Engineer: The site on phosphoenolpyruvate--glycerone phosphotransferase from Lactobacillales is a mostly helical surface where greasy side chains lie beside acidic ones. An antibody has to cover the former without leaving the latter short of water or polar partners.

The target is: MSNLLILVSHSPQITEGLKELLETMVPDDNNRFEVIAAGGTDDGEIGTSVNRILDPILANPDKEIFIFTDMGSAVLSAETALDFLDDDAKSHTHLVKGPLVEGAYVGAVQSTIDRTPEELLQAVKKQS

The starting Fv is: VH: QVQLQESGPGLVKPSQTLSLTCSFSGFSLDELENAVGWIRQPSGKGLEWLAYIDWEGNTYYNPSLKSRLTISKDTSKNQVSLKITSVTAADTAVYFCARAMLNIIQYWGQGTLVTVSS VL: DIQMTQSTSSLSASVGDRVTITCRASQRIGFYVAWYQQKPGKAVKLLIYYMMQRQSGVPSRFSGSGSGTDYTLTISSLQQEDFATYFCQQVYSPPWTFGQGTKLEIK

Backbone model:
Amino acid sequence: MSNLLILVSHSPQITEGLKELLETMVPDDNNRFEVIAAGGTDDGEIGTSVNRILDPILANPDKEIFIFTDMGSAVLSAETALDFLDDDAKSHTHLVKGPLVEGAYVGAVQSTIDRTPEELLQAVKKQS
Amino acid sequence: QVQLQESGPGLVKPSQTLSLTCSFSGFSLDELENAVGWIRQPSGKGLEWLAYIDWEGNTYYNPSLKSRLTISKDTSKNQVSLKITSVTAADTAVYFCARAMLNIIQYWGQGTLVTVSS
Amino acid sequence: DIQMTQSTSSLSASVGDRVTITCRASQRIGFYVAWYQQKPGKAVKLLIYYMMQRQSGVPSRFSGSGSGTDYTLTISSLQQEDFATYFCQQVYSPPWTFGQGTKLEIK
Repeated sequence: MSNLLILVSHSPQITEGLKELLETMVPDDNNRFEVIAAGGTDDGEIGTSVNRILDPILANPDKEIFIFTDMGSAVLSAETALDFLDDDAKSHTHLVKGPLVEGAYVGAVQSTIDRTPEELLQAVKKQS
Repeated sequence: QVQLQESGPGLVKPSQTLSLTCSFSGFSLDELENAVGWIRQPSGKGLEWLAYIDWEGNTYYNPSLKSRLTISKDTSKNQVSLKITSVTAADTAVYFCARAMLNIIQYWGQGTLVTVSS
Repeated sequence: DIQMTQSTSSLSASVGDRVTITCRASQRIGFYVAWYQQKPGKAVKLLIYYMMQRQSGVPSRFSGSGSGTDYTLTISSLQQEDFATYFCQQVYSPPWTFGQGTKLEIK
């Protein structure tokens, strides 16, 4: 079972760059995680989009999903997406607290080892 | 609790302007991704989306009627209004106010019947 | 404009039946479909949104699915209160068009 890591920032370039970093620097021989760069608006501008967060969740109903945000209105957009989900989707979708880059890196590393969602969330929390 | 209530004239003569008001409570239109709008249903027929006004004040109209429609909001009163100009018998319908989020209509008013007749 | 077609205008069923109501989009719209229930004298009620998401307070006997451009609302064990008219709606691009409705009647 693989994890889905959704990266949210006001900058599409920040999330694309972080995706590349994670995919390059975290060895993943068993395909234990997939990264979605969900930063920016639908038009690729500075801002956030609830749909860019929500669509990957809805497309991956069989994965455990972890959303990493920077601060401010990106958190609000991620919370809005989460609140919009039904109970089934919400039960496997987790908004991860903590800094975006450090949190997503720990989340990717934890995904490559046999961790429950709760263990992954605790590992990220310890780094903040 | 989210509530929406339509008020309107009941009867309008052809060629006049139909004015509808939606009063709502339990949410603010300024909240992220919220919209309030109007759907109508002629007797024994399907549903037709008319217009939305979103949390940023952007307006969206059904192209088939857009030249006759005006939607506006008064956020301080928690109200949204719709005007339809130059009405005909084809505009006879039940008119619903609706609260949508991400274009999904989560809550509907009870509807108000408007009849266009001489 | 995207057309949503509910080819069946009415269905007859009995309490306890499994019922399916279908809707076809005139183009690919992904999971951007919603289903509504309308009963006389009551507010229209959202049942299913984004194809499979169930609205809060909607019984688990209601579910949605889709393949290609075909979408289905399923009621797994029909209850007395489920006799109503059901509408699909696409939420992919404006204008936000509805199907014609399917009336579910007591057999």

Analyst: The structures and binding effects here are computed, so experiments might show something different. Numbering runs sequentially along each chain, and residues without a VH or VL label belong to the target.

Engineer: VH L32 in CDR-H1 rests against L76, and VL Y50 in CDR-L2 covers L54, L58 and F84. What's the binding outcome of VH L32→I + VL Y50→R?

Analyst: A large predicted reduction, so the starting design remains the current lead. No reliable bound arrangement emerges. A charge on that hydrophobic patch is a plausible cause, but the two replacements aren't separated.

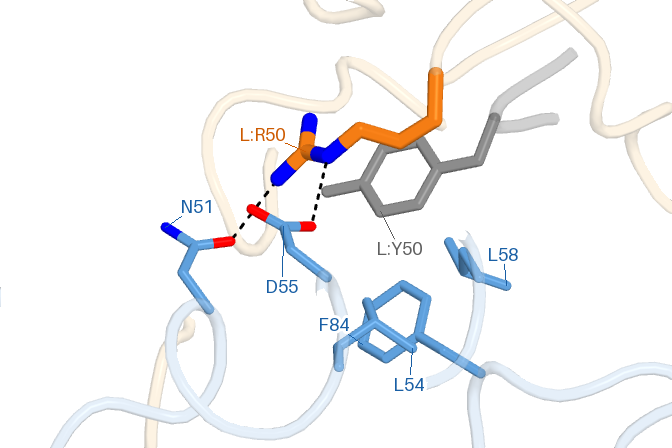
VL Y50→R with target N51, L54, D55, L58 and F84, the old side chain gray, the new one orange and the target residues blue. Each close-up shows one of several predicted models, with close polar atoms joined by dashes; the text goes by what most predictions agree on, which may be fewer bonds.

Engineer: VL F31 in CDR-L1 touches D55, L58 and A59. Framework residue VL Y49 lies against F84 and hydrogen-bonds to its backbone. Does VL F31→N + VL Y49→E help, hurt or do neither?

Analyst: It hurts predicted binding badly, and the current lead stays. The variant can't be placed with confidence. Losing both rings probably removes useful packing, though either replacement could dominate.

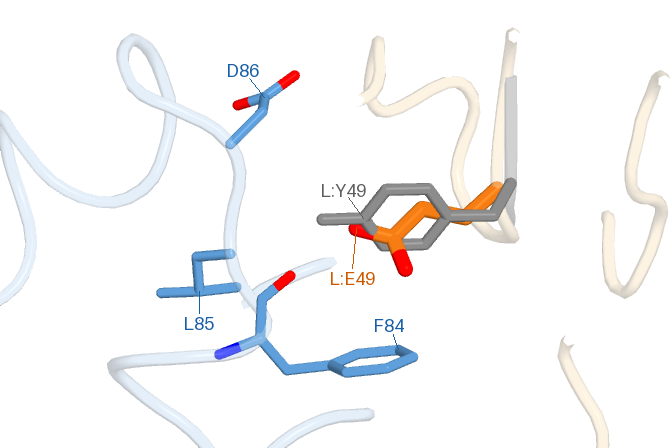
VL Y49→E, overlaid on the earlier design's pose, with target F84, L85 and D86.

Engineer: VL Y32 in CDR-L1 hydrogen-bonds to D55, and VL Y50 covers L54, L58 and F84. What would you expect VL Y32→R + VL Y50→M to do to binding?

Analyst: Probably strengthen it, and this variant becomes the current lead. VL R32 forms a salt bridge with D55 and a hydrogen bond with N51. VL M50 keeps L58 and F84 but loses L54. Charge pairing may explain the gain, although this variant alone can't assign credit.

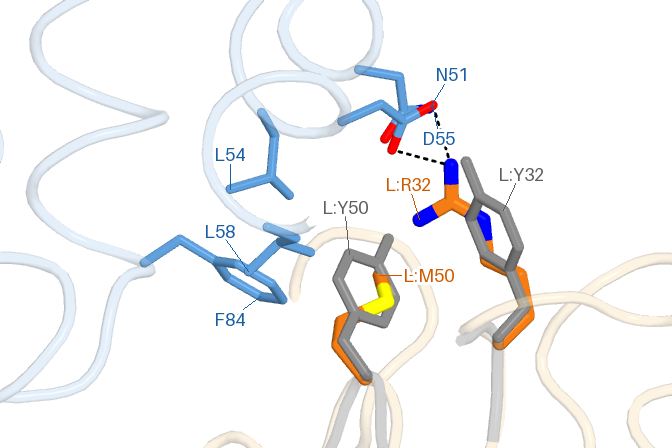
VL Y32→R + VL Y50→M with target N51, L54, D55, L58 and F84.

Engineer: VH L32 now touches V50, L76 and T80, while its neighbour VH E33 touches V50. Is VH L32→P + VH E33→G a poorer binder than the current lead?

Analyst: Yes, far poorer as modelled, so it is dropped. Neither new residue keeps a consistent hold on the target. Proline restricts the backbone and glycine has no side chain, so loop shape may suffer along with packing.

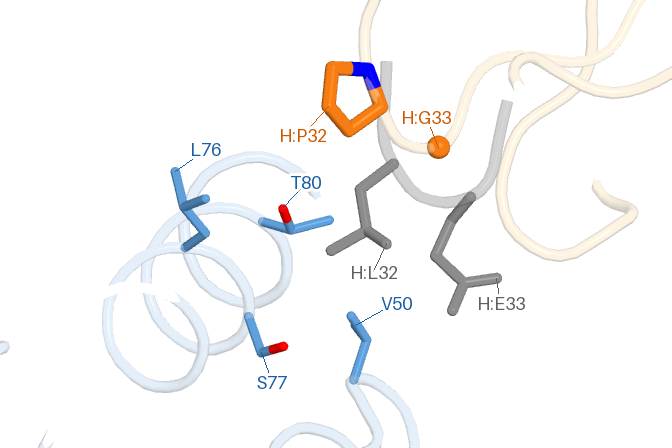
VH L32→P + VH E33→G with target V50, L76, S77 and T80.

Engineer: VL Y49 lies against F84 and now hydrogen-bonds to the backbones of F84 and D86. What's the outcome of VL Y49→T?

Analyst: A large reduction in predicted binding, so tyrosine stays. There is no dependable pose to inspect. Threonine keeps a hydroxyl, but is probably too short to reach those backbone groups or replace the ring's packing.

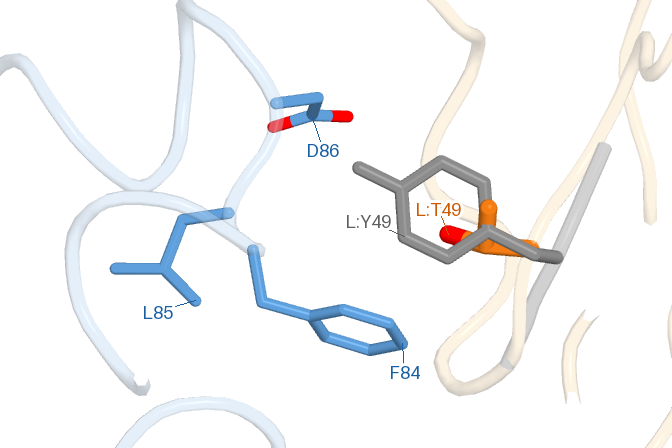
VL Y49→T, overlaid on the earlier design's pose, with target F84, L85 and D86.

Engineer: VH I104 in CDR-H3 sits against F84. Rate VH I104→W: helps, hurts or neutral?

Analyst: It hurts computed binding severely and isn't kept. The bound arrangement becomes uncertain. Tryptophan is also hydrophobic, so the likely trouble is fitting its broad rings into a space that suits isoleucine.

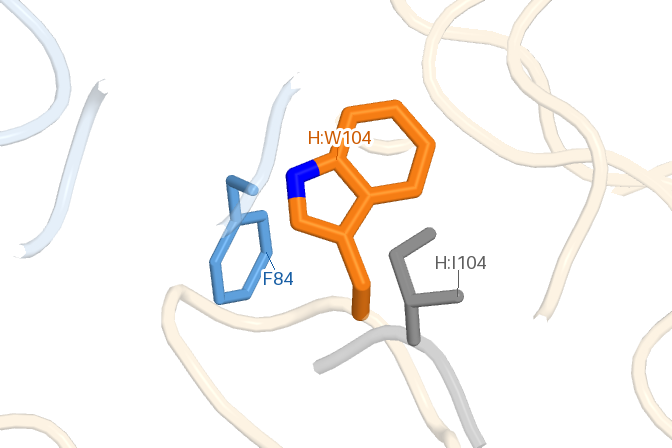
VH I104→W with target F84.

Engineer: VL W96 in CDR-L3 has no persistent target contact. What should VL W96→Y do to binding, if anything?

Analyst: It is expected to strengthen it, and it joins the current lead. The tyrosine has no persistent contact either. Elsewhere, VL M52 gains contact with L58, and VL R32 loses its hydrogen bond to N51. The effect may be indirect, and the contacts don't clearly explain it.

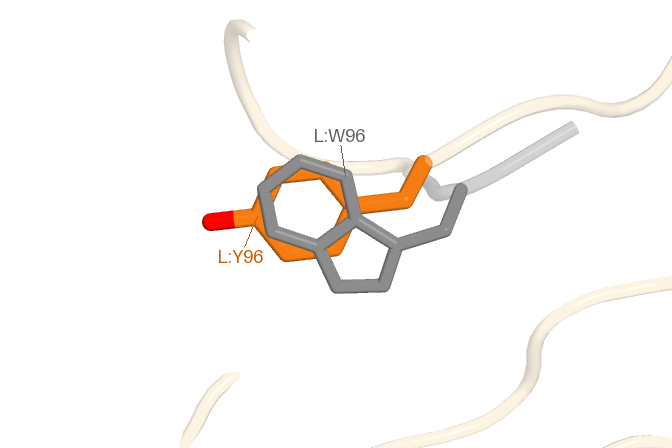
VL W96→Y, with no target residue close enough to draw.

Engineer: VL M50 touches L58 and F84. Is the VL M50→Y variant a poorer binder than the current lead?

Analyst: No, it is predicted to be about equivalent, and methionine stays. Tyrosine covers the same residues and adds a hydrogen bond to N51, which may only repay the cost of displacing water. The tie also hints that VL R32 drove the earlier paired gain, though the background differs.

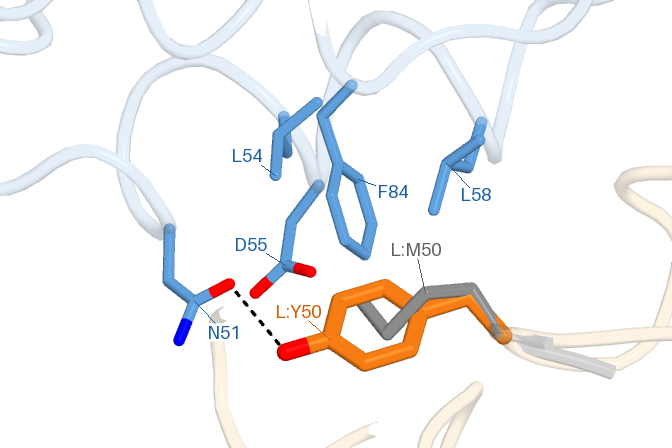
VL M50→Y with target N51, L54, D55, L58 and F84.

Engineer: In CDR-L2, VL M50 touches L58 and F84, and VL M52 touches L58. What's the binding outcome of VL M50→Y + VL M52→Y?

Analyst: A predicted improvement, and both enter the current lead. VL Y50 lies against N51, L58 and F84 and hydrogen-bonds to N51. VL Y52 rests on L58 and hydrogen-bonds to its backbone. Since VL M50→Y alone is neutral, the gain points to VL Y52, at least alongside VL Y50. It probably helps by combining packing with a backbone bond.

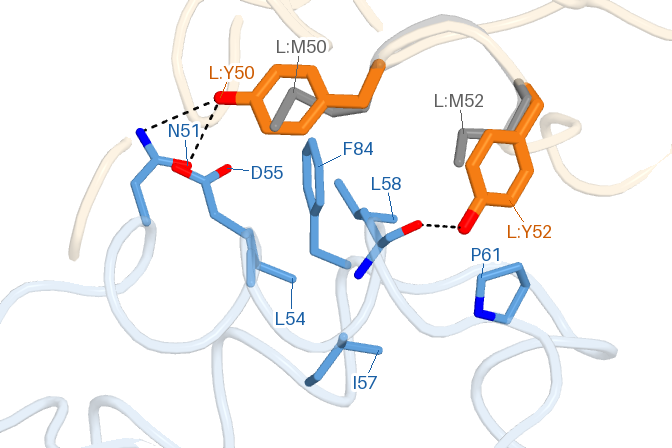
VL M50→Y + VL M52→Y with target N51, L54, D55, I57, L58, P61 and F84.

Engineer: VL Y50 now spans N51, L58 and F84. How do you rate VL Y50→D?

Analyst: It hurts predicted binding greatly and is set aside. No trustworthy pose results. Aspartate is short and costly to bury against leucine and phenylalanine, and nearby D55 may repel it.

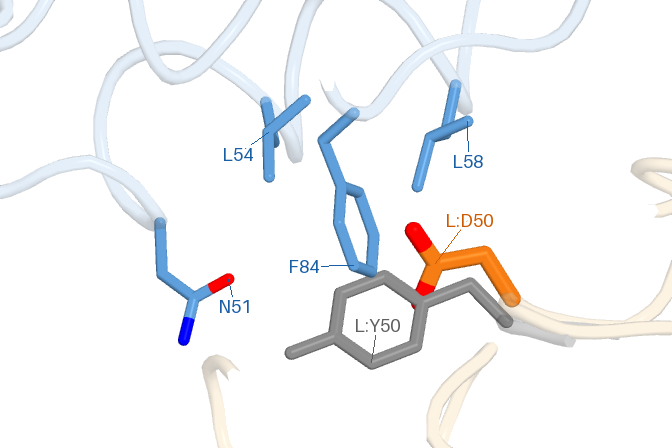
VL Y50→D, overlaid on the earlier design's pose, with target N51, L54, L58 and F84.

Engineer: VH L32 contacts L76 and T80, and VL Y50 contacts N51, L58 and F84. What would you expect VH L32→N + VL Y50→I to do to binding?

Analyst: Probably weaken it a great deal, so the current lead holds. VH N32 only grazes T80. VL I50 keeps L58 and F84 but loses N51, which hydrogen-bonds to VL R32 again. Polar asparagine seems a poor substitute for leucine here, but the isoleucine may share the blame.

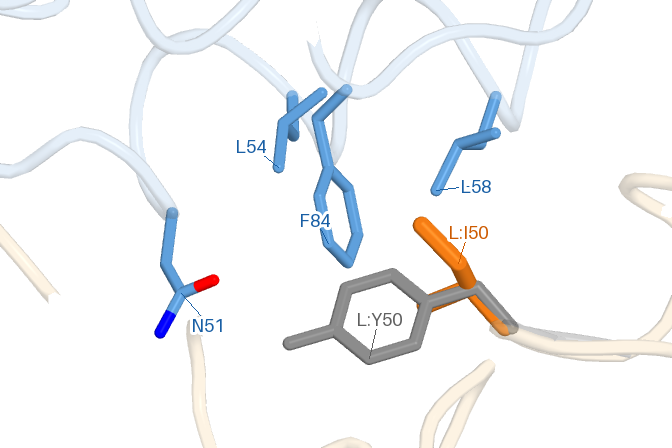
VL Y50→I with target N51, L54, L58 and F84.

Engineer: In CDR-H3, VH L102 touches V50 and F84, and VH I104 touches F84. Is VH L102→Y + VH I104→L a poorer binder than the current lead?

Analyst: Yes, much poorer by prediction, and neither is kept. Both positions retain their partners, VH Y102 adds T80, and VL Y50 gains L54. However, VH L32 loses L76 and T80, and VH E33 loses V50. The reshaped CDR-H3 may lift CDR-H1 off the target, so local gains come at a wider cost.

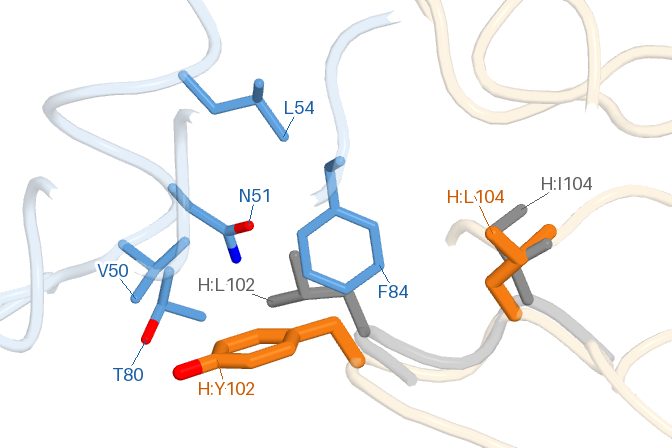
VH L102→Y + VH I104→L with target V50, N51, L54, T80 and F84.

Engineer: VH Q106 in CDR-H3 just brushes F84, while VL Y52 rests on L58 and bonds to its backbone. Does VH Q106→M + VL Y52→W help, hurt or do neither?

Analyst: It hurts modelled binding sharply, leaving the current lead unchanged. VH M106 still only brushes F84, and VL W52 skims L58 and D86 without the backbone bond. VH L32 trades T80 for S77, and VL Y49 loses its bond to D86. Losing the tyrosine's fit and hydroxyl is a plausible cause, though it isn't isolated.

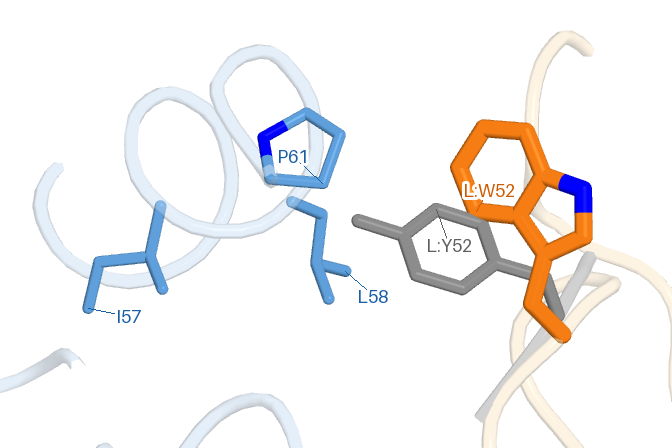
VL Y52→W with target I57, L58 and P61.

Engineer: VH L102 sits against V50 and F84, and VL Y50 against N51, L58 and F84. Rate VH L102→H + VL Y50→D.

Analyst: It hurts predicted binding heavily and is dropped. The complex has no convincing arrangement. Both replacements would put polar groups near F84, but VL Y50→D is very damaging alone, so the histidine's effect is unknown.

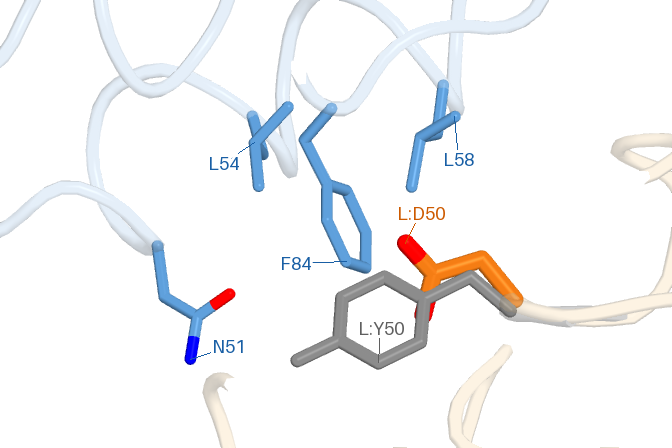
VL Y50→D from this pair, overlaid on the earlier design's pose, with target N51, L54, L58 and F84.

Engineer: Which design ranks highest overall?

Analyst: The one carrying VL Y32→R + VL M52→Y + VL W96→Y, with VL Y50 as at the start. It is predicted to bind far better than the starting design, and its interface is modelled with confidence.

Its sequence is: VH: QVQLQESGPGLVKPSQTLSLTCSFSGFSLDELENAVGWIRQPSGKGLEWLAYIDWEGNTYYNPSLKSRLTISKDTSKNQVSLKITSVTAADTAVYFCARAMLNIIQYWGQGTLVTVSS VL: DIQMTQSTSSLSASVGDRVTITCRASQRIGFRVAWYQQKPGKAVKLLIYYMYQRQSGVPSRFSGSGSGTDYTLTISSLQQEDFATYFCQQVYSPPYTFGQGTKLEIK

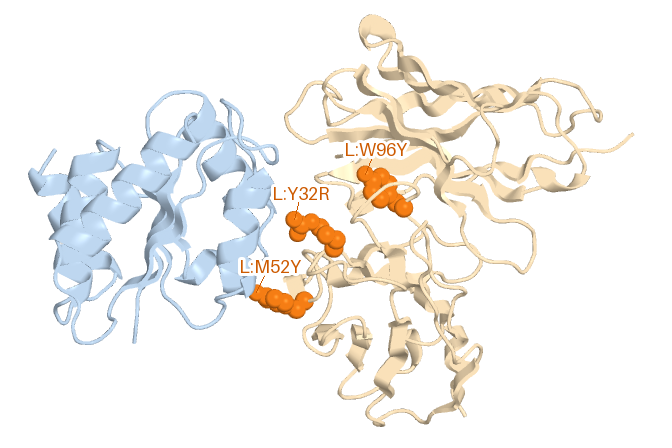
The final complex, target pale blue and binder pale orange, with side chains that differ from the start as orange spheres.

Engineer: What does this target want from a binder?

Analyst: The predictions favor hydrophobic cover around F84, supplied by VH M101, VH L102, VH I104, VL Y49 and VL Y50. VL position 50 accepts methionine too. VH L32 and VH E33 extend the cover to L76, T80 and V50, while VL F31 covers L58 and A59.

They also favor polar partners around that patch: VL R32 pairing with D55, VL Q53 and VL R54 bonding to D86, and the tyrosines VL Y49 and VL Y52 both packing and reaching target backbone. VL Y96 is preferred to tryptophan for unclear reasons.

Single replacements argue against aspartate at VL 50, short threonine at VL 49 and bulky tryptophan at VH 104. Paired ones suggest, less firmly, avoiding arginine at VL 50, tryptophan at VL 52 and anything that costs CDR-H1 its contacts.